Designing a minibinder for DNA polymerase III subunit chi

The starting design is a 70-residue minibinder that lays two helices against a site made largely of loops on its target, the chi subunit of DNA polymerase III from Gammaproteobacteria. All structures and binding effects here are computed, not measured.

Target sequence: MTRIDFYLLSDVDRVAKLRFACRLAHRAAQTGKSVNVQTANATESEELDELMWAYPPGNFLPHAVTHERTENTDVPVLISHQEPTPAEDHVLINLSVEIPAFFGRFERVAEIILDPERSIGRDRYRNYRDKGYPLFHHDLDNWEEQ

Starting binder: RTEEMKAVLKKGLDYLDRLQAKIEALERSGDDSPEVREKKERLERAHSYFEERLKRLAEKIEEEERAAAQ

Predicted starting complex, target first:
Amino acid sequence: MTRIDFYLLSDVDRVAKLRFACRLAHRAAQTGKSVNVQTANATESEELDELMWAYPPGNFLPHAVTHERTENTDVPVLISHQEPTPAEDHVLINLSVEIPAFFGRFERVAEIILDPERSIGRDRYRNYRDKGYPLFHHDLDNWEEQ
Amino acid sequence: RTEEMKAVLKKGLDYLDRLQAKIEALERSGDDSPEVREKKERLERAHSYFEERLKRLAEKIEEEERAAAQ
């Protein structure tokens, strides 16, 4: 059954949210897990793609944005704003505005919620809870200072 | 900054070597099944993609070193 982890990030901005997604993806990939990052749109996908080349500093994490030329590329981290082709569905990192309909394919879902998004976060939390999914939450204040 | 980019390039080039080794292992296996053919194609696309991206990173490093030497 899919495990749901909520990361509530206080006192940081949207770019820090993207950096946090990079660190989660890196950590998961280091343990041999496949990672799918769901973004809100193509622009966010491209933004995260470029950030993941530079963050965490000095690290190389093979990743690609899914589109025509990168479809069916064998990489540990895929970034998409659309439903990914079924594969090794280990980790889904959700940066989009809704719960993806395909979330149940994954072993684990990470929800990353900023302060301005807390009402959306509560609605998602209740949705997962009402469906009986295992839920865990992590409150992080100024997470980059750790 | 240049040192961080060099570290990424080194690790990326090591990754390319690993992809190439996997491709060659599949070629040596002689297995021509649709599943193996698809896997090899996926590895080849990954190799081509990262080779191109890492080439651009290498060019950026050279440009920054040249600028710093001026």

On the binder's first helix, Val8, Lys11 and Tyr15 gather around target Phe60. On the second, Phe50 rests on a hydrophobic patch including target Trp53, Phe60, Pro62 and Val75, while binder Arg53 forms salt bridges with target Asp49 and Glu50. Each variant is made from, and compared with, the best design so far, called the parent. All swaps are in the binder.

1. What do Gly12Tyr and Arg53Met do? Predicted binding is much weaker, with no reliable placement of the binder. Gly12 lies just beside target Phe60, where a ring may not fit, and methionine cannot keep arginine's salt bridges. Either swap could be responsible.

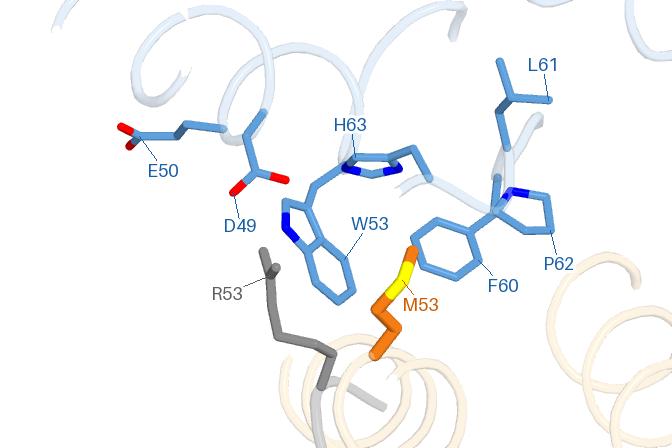
Arg53Met near target Asp49, Glu50 and Trp53, with the old side chain gray, the new one orange and target residues blue. Here and below, any dashes link polar atoms that lie close in one sampled model; the text counts only contacts that most of the models share.

2. How do Glu4Asp and Lys11Gln fare on the first helix? The pair is predicted to be helpful, and this variant becomes the parent. Gln11 keeps lysine's hydrogen bond to the backbone of target Gly58 and adds one to that of Phe60, plausibly because an amide can both donate and accept. Asp4 touches target Gly58 as well as Pro57.

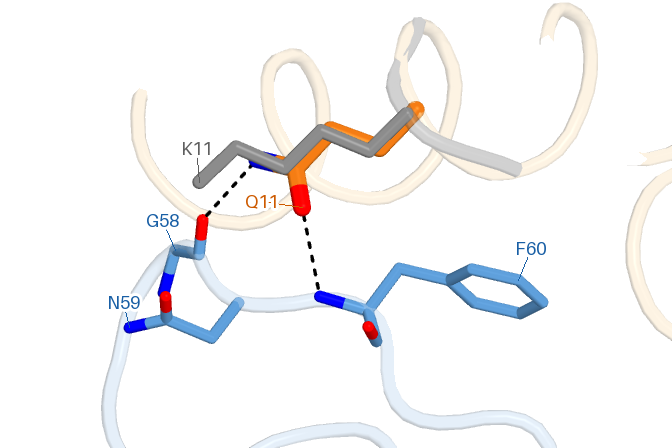
Lys11Gln beside target Gly58, Asn59 and Phe60.

3. What follows from Ala7His, Val8Asn, Tyr49Gln and Phe50Leu? This variant is expected to be a far weaker binder. Its position is uncertain, so only the old contacts offer clues: Ala7 and Val8 lay against target Gly58, Tyr49 against target Ala64, and Phe50 on the hydrophobic patch. Making this face more polar may undermine its packing.

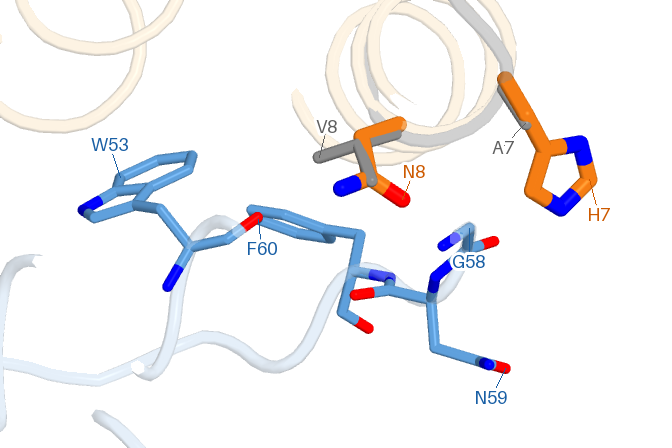
Val8Asn and Ala7His, overlaid on the parent's pose, near target Trp53, Gly58 and Phe60.

4. What about Gln11Thr, Arg42Phe and Ala46Val? Together they are predicted to be very damaging. The shorter Thr11 loses glutamine's hydrogen bonds to the target backbone. The binder shifts, and Phe42 and Val46 meet target Val75 while binder Phe50 leaves it, perhaps because the new hydrophobic groups compete for that spot.

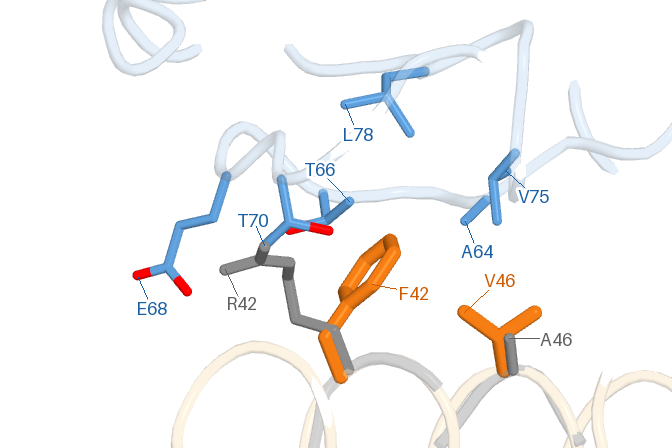
Arg42Phe and Ala46Val near target Thr70 and Val75, with the parent overlaid on the new pose.

5. How does the second helix take Arg42Lys, Tyr49Leu, Phe50Gln and Arg53Tyr? Predicted binding is far weaker. Gln50 hydrogen-bonds to the backbone of target His63 but brings a polar group into the hydrophobic patch. Tyr53 still meets target Trp53, without arginine's salt bridges. Both are plausible costs.

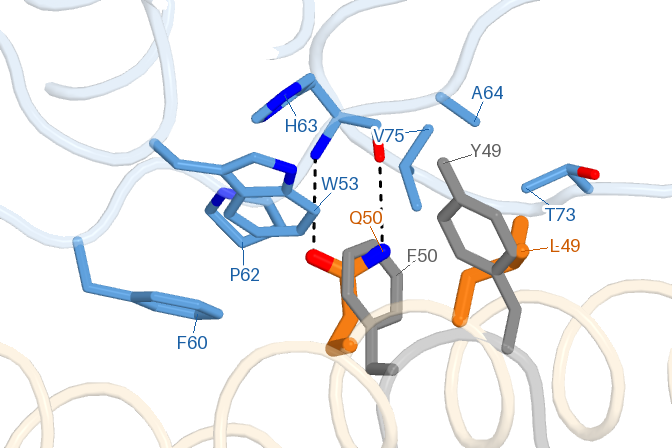
Phe50Gln and Tyr49Leu among target Trp53, Phe60, His63 and Ala64.

6. What happens with Val8Arg, Gln11Arg, Arg53Lys and Leu54Phe? The set is predicted to be very harmful. Arg8 gains backbone hydrogen bonds, but Arg11 loses the one to target Phe60, and Phe54 meets target Phe60 in place of Trp53. Lys53 forms neither of arginine's salt bridges, suggesting that positive charge alone is not enough there.

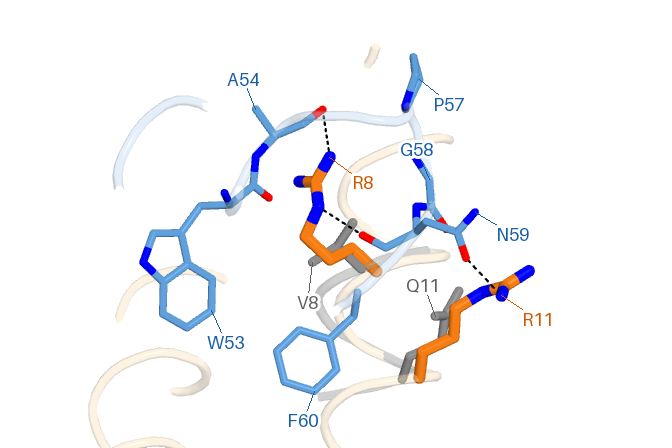
Val8Arg and Gln11Arg beside target Trp53, Ala54, Asn59 and Phe60.

7. Where do Gly12Phe and Arg42Thr lead? The result is expected to be a much weaker binder, and no dependable complex emerges. Arg42 had rested against target Asn72, which threonine may not reach. A ring replacing Gly12 could again crowd target Phe60.

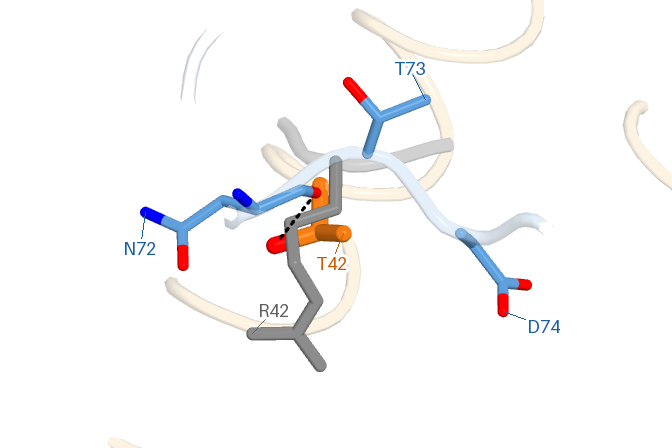
Arg42Thr near target Asn72, Thr73 and Asp74.

8. What is the effect of Val8His, Gln11Met, Tyr49Lys and Arg53Tyr? Predicted binding is much weaker, and the binder cannot be placed with confidence. Met11 lacks the amide that held the target backbone at Gly58 and Phe60, and Tyr53 lacks the charge that paired with the target's acids, so both helices may lose their footing.

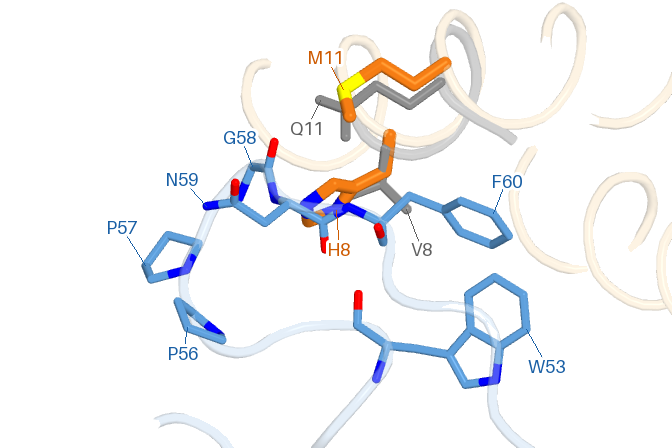
Val8His and Gln11Met, overlaid on the parent's pose, near target Gly58, Asn59 and Phe60.

9. What comes of Glu3Pro, Ala46Thr and Tyr49Leu? These swaps are predicted to be advantageous and are carried forward. Where Ala46 only grazed target Thr73, Thr46 hydrogen-bonds to the backbone of target Asp74, a plausible gain from adding a hydroxyl. Leu49 makes only light contact and Pro3 none that lasts. Elsewhere, binder Met5 settles against target Trp53 and Ala54, while some other first-helix packing is lost.

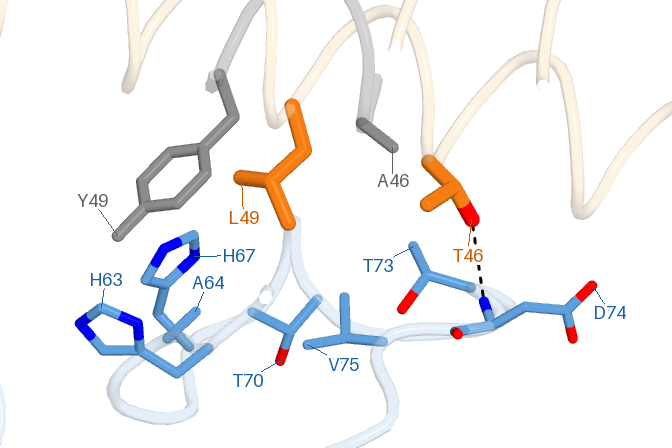
Tyr49Leu and Ala46Thr near target Ala64, Thr73, Asp74 and Val75.

10. How do Arg1Ser, Glu41Tyr, Arg45Asn and Phe50Met fare? Predicted binding is stronger, making this the new parent. Tyr41 lies against target Asn72, which glutamate hardly reached, and Asn45 bonds to that residue's backbone, where arginine had used target Glu71. Met50 covers target Phe60, Pro62 and Val75, and its flexible chain may fit them better than a rigid ring. Ser1 makes no lasting contact.

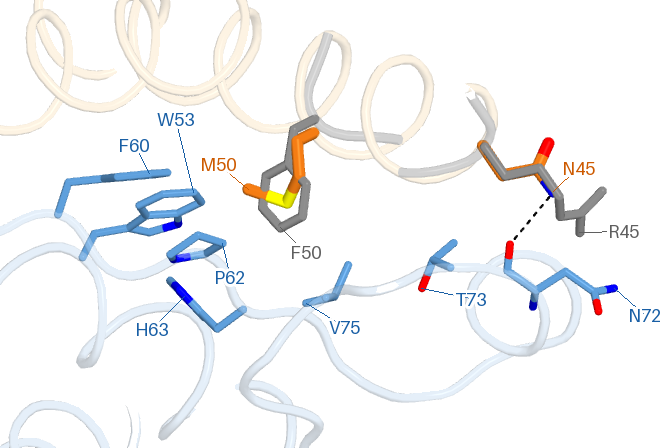
Phe50Met and Arg45Asn near target Phe60, Pro62, Asn72 and Val75.

11. What do Asp4Thr and Arg42Leu change? They are predicted to be highly damaging. In the parent, Arg42 bonds to the backbone of target Thr73 and forms a salt bridge with target Asp74. Leucine offers only packing, which probably explains some of the loss. Thr4 also loosens the contact with target Gly58.

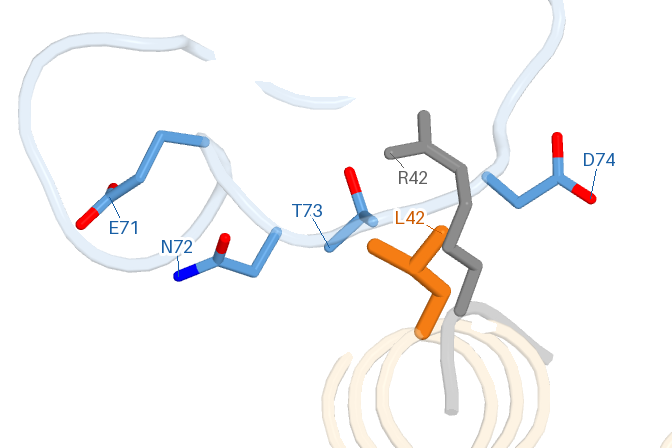
Arg42Leu beside target Asn72, Thr73 and Asp74.

12. How does the first helix take Gly12Leu and Tyr15Met? The variant is expected to be a far weaker binder, with no settled position on the target. It gives up the tyrosine ring that lay on target Phe60 and Pro62. Added bulk at binder position 12 is again suspect, although it has not been tested alone.

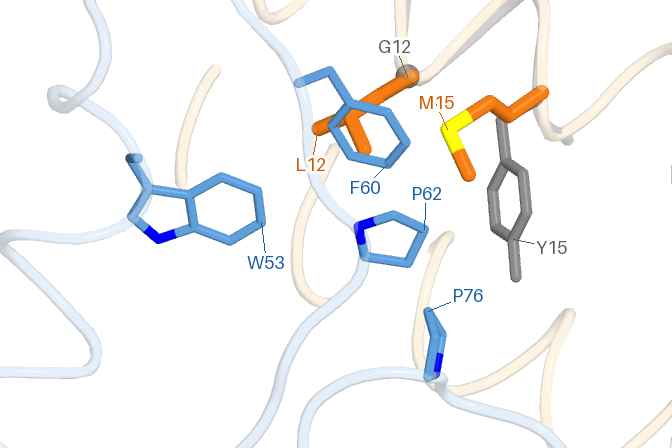
Tyr15Met and Gly12Leu, overlaid on the parent's pose, near target Phe60 and Pro62.

13. What happens with Tyr41Glu and Arg53Asp? Predicted binding is weaker. Glu41 trades packing on target Asn72 for a hydrogen bond. Asp53 still touches target Trp53 but loses the salt bridge to target Asp49 and the bond to the target's His63 backbone. An acid is probably a poor neighbor for this acidic stretch.

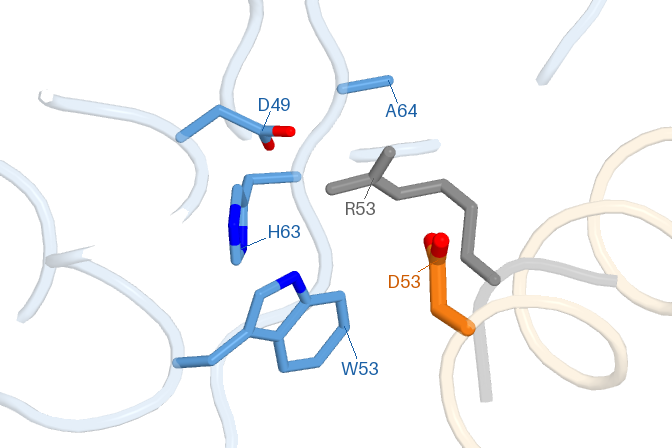
Arg53Asp near target Asp49, Trp53 and His63.

14. What about Gln11Val, Leu49Trp and Lys60Ile? The combination is predicted to be very harmful and yields no trustworthy pose. Valine cannot reproduce Gln11's hydrogen bonds, nor isoleucine the salt bridge from binder Lys60 to target Glu50. Tryptophan may also be too large for a place that has held leucine and tyrosine.

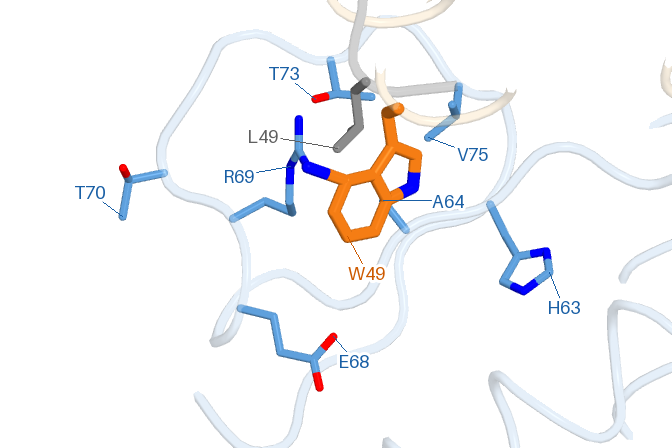
Leu49Trp among target Ala64, Arg69, Thr70 and Val75.

15. What follows from Thr46Ser and Met50Phe? This variant is expected to be a weaker binder. Ser46 keeps the bond to the backbone of target Asp74, and Phe50 touches more of the patch than methionine did, so the local contacts do not explain the result. The cost may lie elsewhere: binder Met5 leaves target Trp53 and Ala54, and binder Arg42 loses its salt bridge.

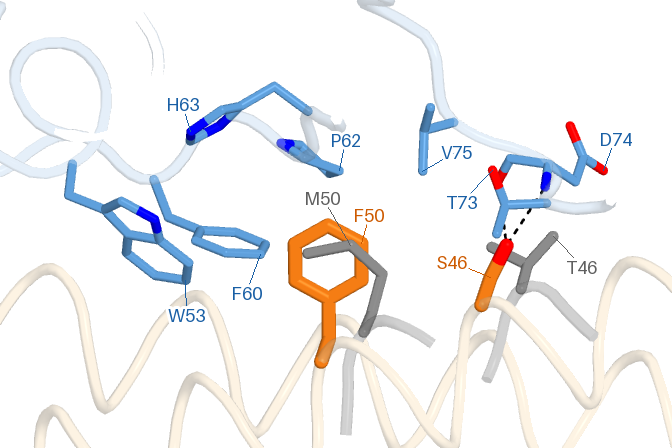
Met50Phe and Thr46Ser near target Trp53, Phe60, Asp74 and Val75.

16. Where do Asp4Gln, Arg42Met, Arg53Asn and Lys60Ile lead? Predicted binding is much weaker. Gln4 only brushes the target, and the other swaps remove salt bridges to target Asp74, Asp49 and Glu50, respectively. Met42 still packs and Asn53 still bonds to the backbone of target His63, which points to lost charge pairing as a likely cause.

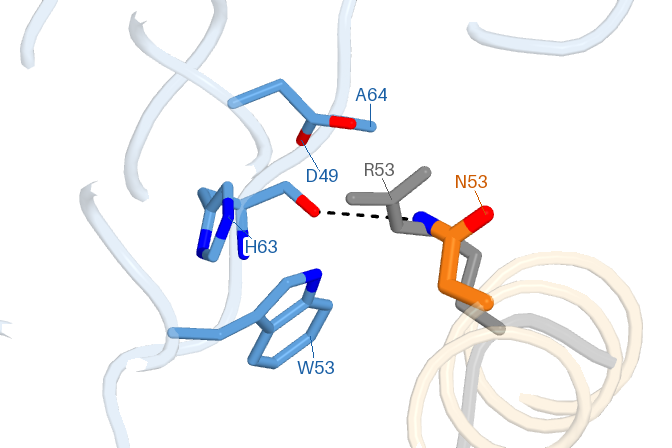
Arg53Asn near target Asp49, Trp53 and His63.

The best design is variant 10, which also carries the swaps of variants 2 and 9. Its predicted binding is far stronger than that of the starting design, and its interface is modelled with confidence.

Final binder: STPDMKAVLKQGLDYLDRLQAKIEALERSGDDSPEVREKKYRLENTHSLMEERLKRLAEKIEEEERAAAQ

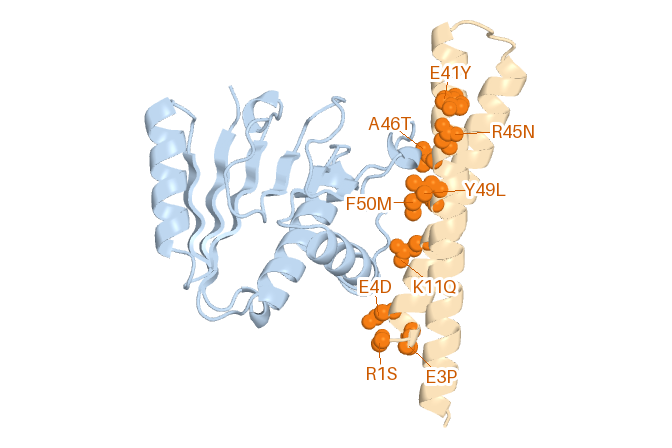
The final complex, with the target pale blue, the binder pale orange and side chains that differ from the start as orange spheres.

On the binder's first helix, the predictions favor hydrophobic Val8 and aromatic Tyr15 around target Phe60, with the Gln11 amide bonding to that loop's backbone. Binder Met5, Met50, Leu54 and Leu57 supply nonpolar cover for the patch around target Trp53 and Phe60.

On the second helix, they favor small polar groups, Asn45 and Thr46, for the backbone of target Asn72 and Asp74, with binder Tyr41 packed alongside. Long basic side chains, Arg42, Arg53 and Lys60, pair with target Asp74, Asp49 and Glu50, while binder Ser48 and Glu52 engage target Arg69.

The predictions argue against bulk at binder position 12, polar replacements for Val8, giving up the Gln11 amide, and replacing Arg42 or Arg53. Every variant combines swaps, so each of these preferences remains an inference.